Interviewer: How does a small helical protein hold on to a surface where greasy side chains lie among charged ones?

Designer: It has to cover the greasy parts while giving nearby charges a partner or access to water. Our target, an acylphosphatase from Bacillota, poses that problem. The structures are computed, and every verdict on binding comes from them, with nothing measured.

Interviewer: The target sequence is MNFFKKFQTKYPKNPISATTEPLPIGDEVRMHYRFTGLVQGVGFRVEMWRRAMNMKLTGWVKNNFDGSVDAELQGPRQRIEKLIQQMHEIPRIHIETMDCQEIPLQEESEFELLNY

The starting minibinder is SDEEIERFRNMTPAEQVQYNIELQEAYIAKLRAKGSSPENDEIIRELQEQIRKLRAELARLQQ

Predicted complex (target, then binder):
């Protein structure tokens, strides 16, 4: 499986200026992801939820009607990146595309499993 | 907490599987406490399917 190839080609670069407000907690960020591929009906949401709970990340993950999955993950960037790497390594899940965007932090205490 | 994350990482594979079963069972109870809905019932079914797989893995690791 060519994990590095998918991981490298799916990280969009946001044109964030140097004047962007600094985060109060240093490396804490919130990321929005959209996944396509074999990502519904294969346990994707539960696998992500479990890892988010183990890594103390907040946010949510939900199935969309078009077969894609949206997620928002908040916490230390290094933990979010590790979670995403682990999702790519699950053999029954096949991520064809992954779009991501940094978004504003939210006050949040849980990671939720959602359905659309 | 940081202590909880480090404790999990220091668990054996069987202990981690058991921890994750308990985590998912607690989340099912939380969803059921919110009342019945088609969306929550689907999520509960997915969690239950994952628990079945984790219990099979636990049995294998404990042999």
């Amino acid at each position: 499986m060519n994990f590095f190839k998918k991981f490298q080609t799916k990280y969009p670069k946001n044109p964030i200026s140097a004047t962007t407000e600094p985060l109060p907690i240093g490396d804490e960020v919130r990321m929005h992801y959209r996944f396509t591929g074999l990502v519904q009906g294969v346990g994707f949401r539960v696998e992500m939820w479990r890892r988010a709970m183990n890594m103390k990340l907040t946010g949510w993950v939900k199935n969309n009607f078009d077969g894609s999955v949206d997620a928002e993950l908040q916490g230390p960037r290094q933990r979010i990146e590790k979670l995403i790497q682990q999702m790519h390594e699950i053999p029954r899940i096949h991520i064809e595309t992954m779009d991501c965007q940094e978004i504003p932090l939210q006050e949040e205490s849980e990671f939720e499993l959602l359905n659309y | 907490s940081d202590e909880e994350i480090e404790r999990f990482r220091n668990m054996t594979p069987a202990e981690q599987v058991q921890y994750n079963i308990e985590l998912q069972e607690a989340y099912i109870a939380k969803l059921r406490a919110k009342g019945s809905s088609p969306e929550n019932d689907e999520i509960i079914r997915e969690l239950q399917e994952q628990i079945r797989k984790l219990r099979a893995e636990l049995a294998r690791l404990q042999q």

The first candidate carries Q50→D, on the binder's third helix. What does Q50 touch?

Designer: That is unknown, as the starting complex has no reliable arrangement. The candidate is predicted to bind far better and becomes the working design. D50 rests against target V46 and forms a salt bridge with R50, which probably outweighs repulsion from nearby E47.

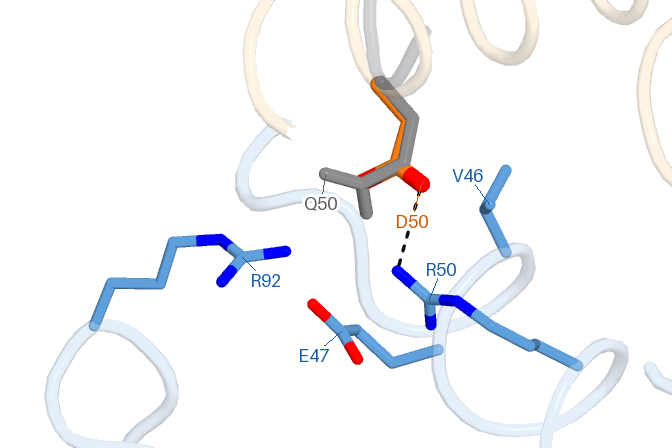
Q50→D beside target V46, E47 and R50, with the old side chain gray, the new one orange and target residues blue. Only one of the repeated predictions is pictured each time, with dashes for its possible hydrogen bonds; a bond that most other predictions lack is treated as absent in the text.

Interviewer: What about L47→Y with D50→A? Binder L47 sits against target V46, W49 and L113.

Designer: The predicted effect is strongly negative, with no dependable docking. Tyrosine may crowd that patch and alanine cannot form the salt bridge, but their effects are inseparable.

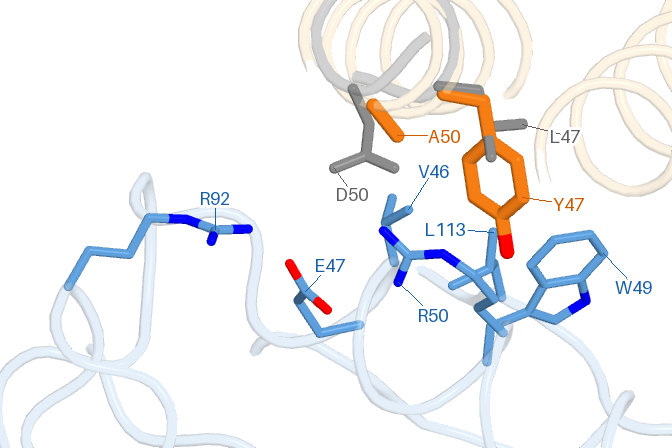
L47→Y and D50→A overlaid near target V46, W49, R50 and L113.

Interviewer: And E42→Y with D50→T? Binder E42, also on helix three, hydrogen-bonds to target N115.

Designer: This pair is predicted to bind far worse, and its placement is uncertain. Both mutations remove a negative charge, and either could be responsible.

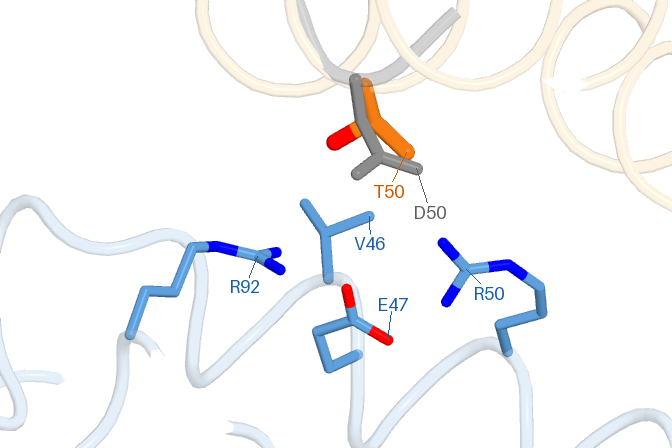
D50→T overlaid near target V46, E47 and R50.

Interviewer: Suppose E42→K alone replaces that partner of N115?

Designer: Much weaker binding is predicted. Lysine only grazes N115, and its positive charge may be unwelcome near target R45.

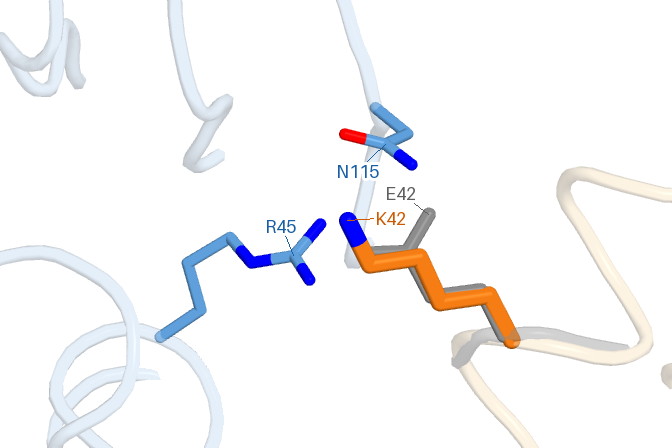
E42→K with target R45 and N115.

Interviewer: On helix two, binder L23 lies against target W49 and M53. What does L23→Q do?

Designer: It is predicted to bind far more weakly, without a settled position. In this setting, a polar amide probably covers those greasy residues poorly.

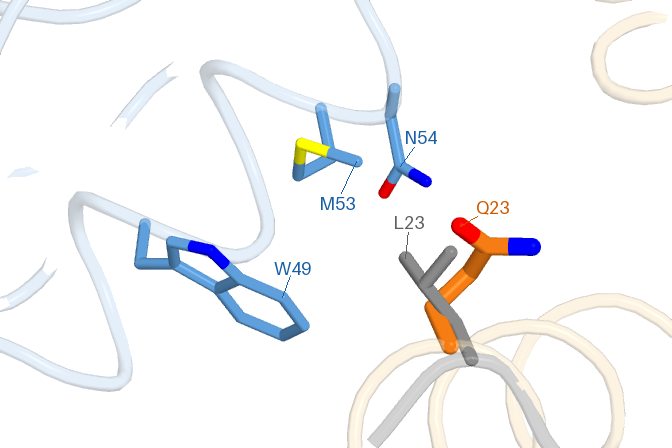
L23→Q overlaid near target W49 and M53.

Interviewer: Take F8→M with E42→D. Binder F8, on helix one, touches target N54, and E42 bonds to N115.

Designer: The predicted effect is sharply negative. Both contacts survive, while binder I5 leaves target M55 for target L23. The contacts don't clearly explain the drop.

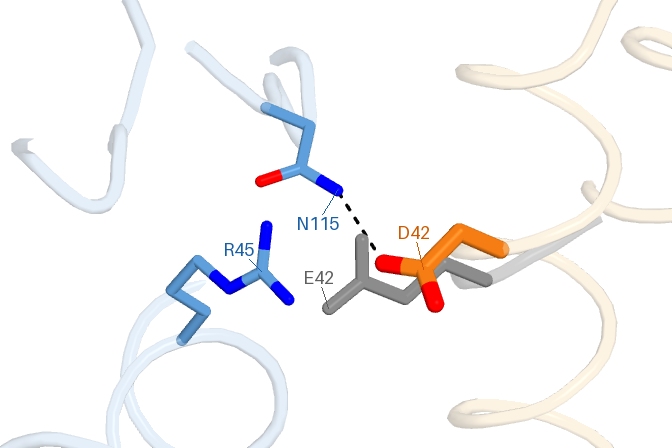
E42→D with target R45 and N115.

Interviewer: Would L23→V keep the cover over W49 and M53?

Designer: It is predicted to bind worse. Valine scarcely reaches either, so length seems to matter. Binder N40 also takes over the N115 bond from E42, and binder I43 loses target L114.

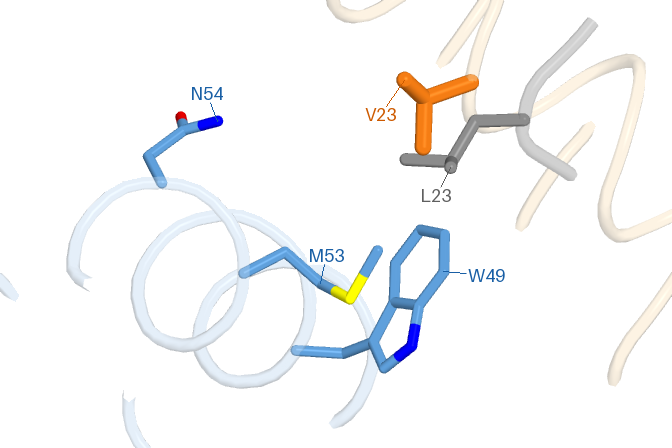
L23→V with target W49 and M53.

Interviewer: How about D2→S with N20→L? Binder D2, in a loop, pairs with target R79. N20, on helix two, touches target R50 and hydrogen-bonds to N54.

Designer: Weaker binding is predicted. The binder docks differently, with L20 against target F65 and G67 and S2 lacking a lasting partner. Losing either polar link might permit that move.

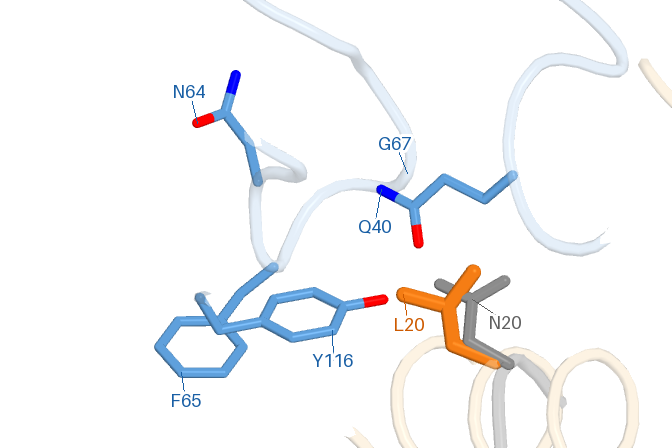
N20→L overlaid near target F65 and G67.

Interviewer: Binder Y27, on helix two, rests on target W49 and L113 and hydrogen-bonds to the L113 backbone. What follows from Y27→V?

Designer: The candidate is predicted to bind far worse, and no trustworthy arrangement emerges. Valine lacks both the ring and the hydroxyl, and either could matter.

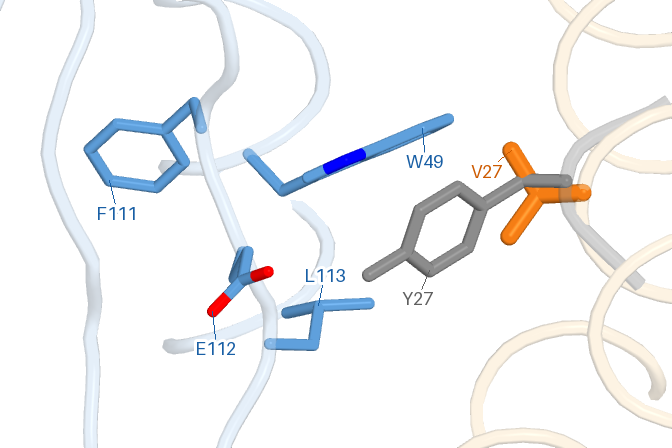
Y27→V overlaid near target W49 and L113.

Interviewer: And K53→M? Binder K53, on helix three, is close to the similarly charged target R92.

Designer: The predicted effect is heavily negative, and the docking becomes uncertain. Removing a repulsion would ordinarily help, so the contacts leave this unexplained.

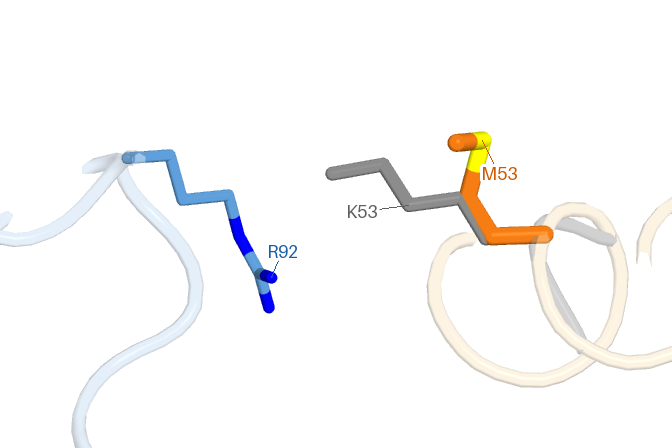
K53→M overlaid near target R92.

Interviewer: What about Y27→F, at the ring lying on W49 and L113?

Designer: It is predicted to bind much more weakly, with no reliable placement. Only the hydroxyl is missing, which suggests that the bond to the target backbone matters.

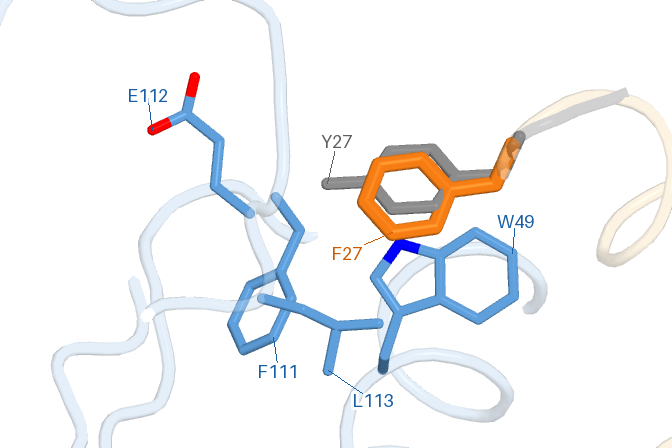
Y27→F overlaid near target W49 and L113.

Interviewer: Binder K34, on helix two, has no consistent target partner. How does K34→R fare?

Designer: It is predicted to bind more tightly, and joins D50 in the working design. R34 forms a salt bridge with target E112, plausibly through arginine's longer reach. Binder Y27 also gains a hydrogen bond to E112, and I43 meets target N115.

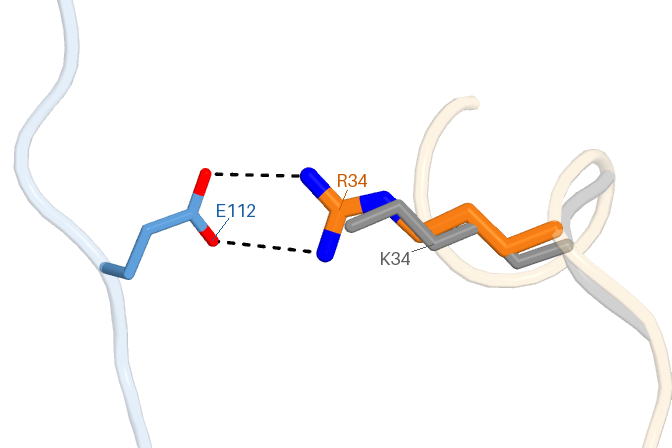
K34→R with target E112.

Interviewer: Consider L23→K, at the leucine covering W49 and M53.

Designer: Far worse binding is predicted, with no dependable docking. In these surroundings, the charged tip may be hard to accommodate.

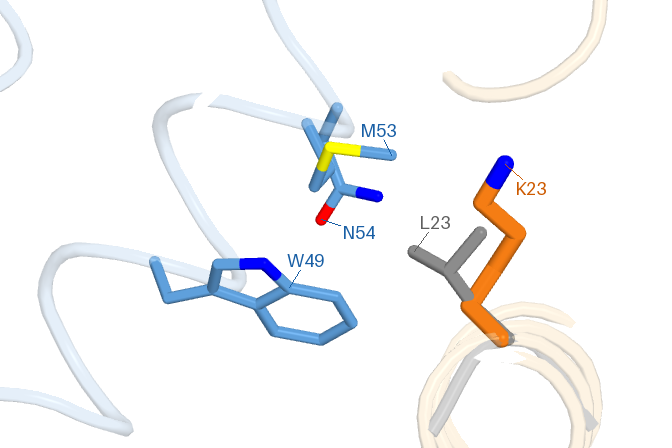
L23→K overlaid near target W49 and M53.

Interviewer: And L23→K together with Q24→A? Binder Q24 touches target W49 and hydrogen-bonds to R50.

Designer: That pair is predicted to bind better, and both mutations enter the working design. K23 lies on target M53 and A24 on W49, though binder I43 loses N115. Alanine changes the verdict on lysine, perhaps by making room for it. Whether A24 helps alone is unknown.

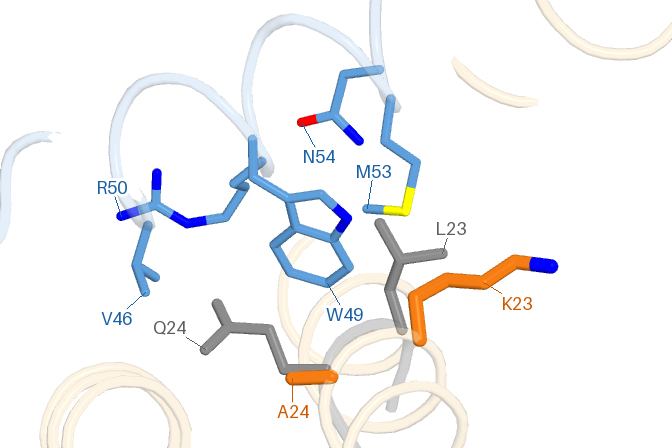
L23→K and Q24→A with target W49, R50 and M53.

Interviewer: Binder D50 still touches V46 and pairs with R50. What does D50→W bring?

Designer: A large negative effect is predicted. Tryptophan lies against target W49 and R50, but the salt bridge goes, and binder N20 loses R50 and N54. Bulk seems a poor substitute for charge.

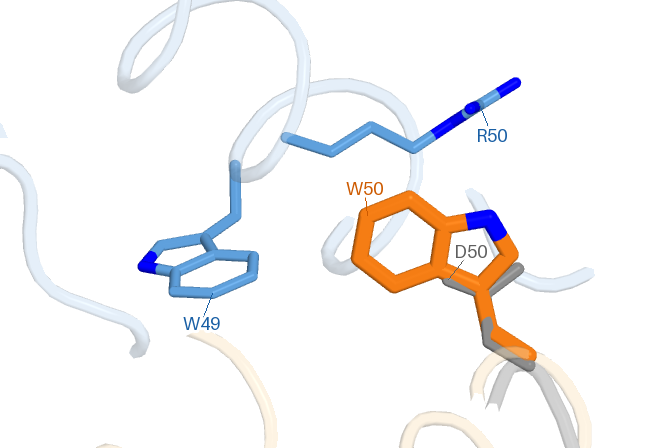
D50→W overlaid near target W49 and R50.

Interviewer: Take E4→D with N20→Y. Binder E4, on helix one, leans on target K56 and forms a salt bridge with it. N20 contacts R50 and N54.

Designer: This is predicted to bind much worse. D4 keeps only the salt bridge. Y20 touches target R50 and M53 without the N54 bond, and binder Y27 loses its bond to E112. Either mutation could be responsible.

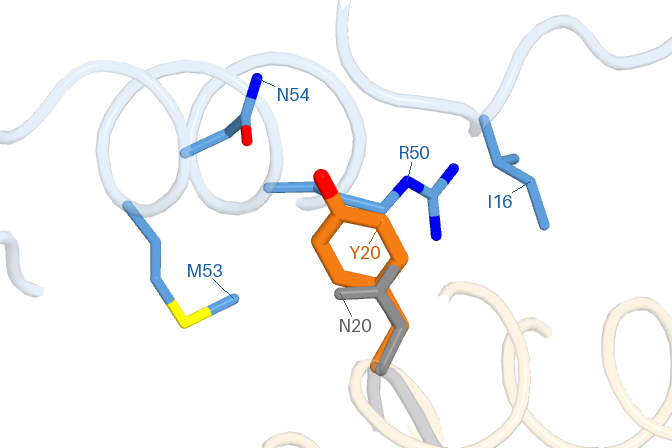
N20→Y overlaid near target R50, M53 and N54.

Interviewer: By now binder E42 just brushes target R45. What about E42→Q?

Designer: Predicted binding is essentially unchanged, so the working design keeps E42. Glutamine hydrogen-bonds to target N115, and a negative charge appears dispensable here.

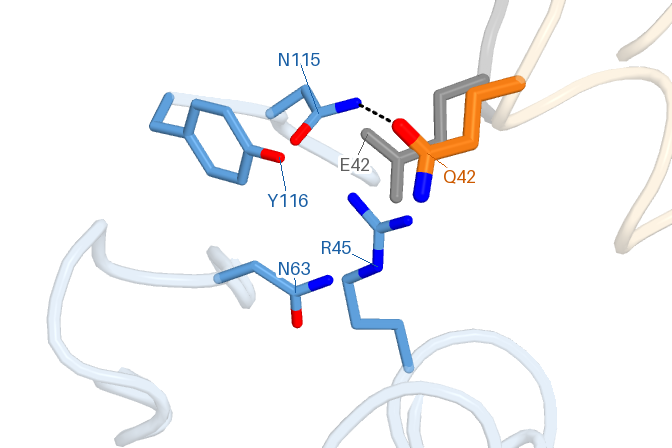
E42→Q with target R45 and N115.

Interviewer: And I43→L with D50→V? Binder I43, on helix three, sits against target L113, and D50 pairs with R50.

Designer: The pair is predicted to bind more weakly. L43 reaches target R45, L113 and N115, V50 retains V46, and binder N20 gains a hydrogen bond to R50. The missing salt bridge is a plausible cause, though neither mutation is isolated.

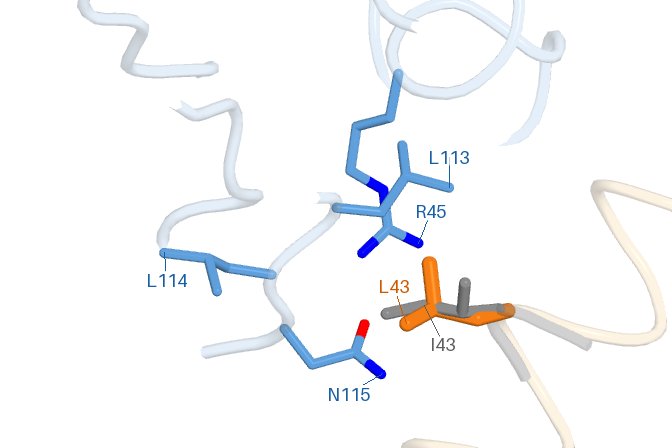
I43→L with target R45, L113 and N115.

Interviewer: Which design comes out best overall?

Designer: The one carrying Q50→D, K34→R, L23→K and Q24→A. It has a confidently modelled interface and is predicted to bind far better than the start. Its sequence is SDEEIERFRNMTPAEQVQYNIEKAEAYIAKLRARGSSPENDEIIRELQEDIRKLRAELARLQQ

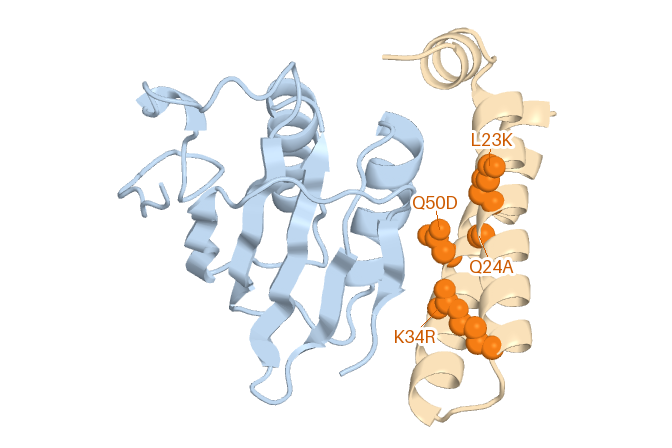
The final complex, with the target pale blue, the binder pale orange and side chains that differ from the start as orange spheres.

Interviewer: What does this target want from a binder?

Designer: The predictions favor covering target V46, W49 and L113 with binder A24, Y27, I43 and L47, keeping the tyrosine hydroxyl for the L113 backbone. Around that center they favor complementary charges: aspartate at binder position 50 for target R50, and arginine at 34 for E112. The model also pairs binder K30 with target E110 and E112, E46 with R45, and E4 with K56, while binder N20 bonds to N54.

Binder position 23 suits a side chain long enough to reach target M53, either leucine beside Q24 or, better in the predictions, lysine beside A24. They argue against uncharged replacements for D50, valine or phenylalanine at 27, lysine at 42 and methionine at 53.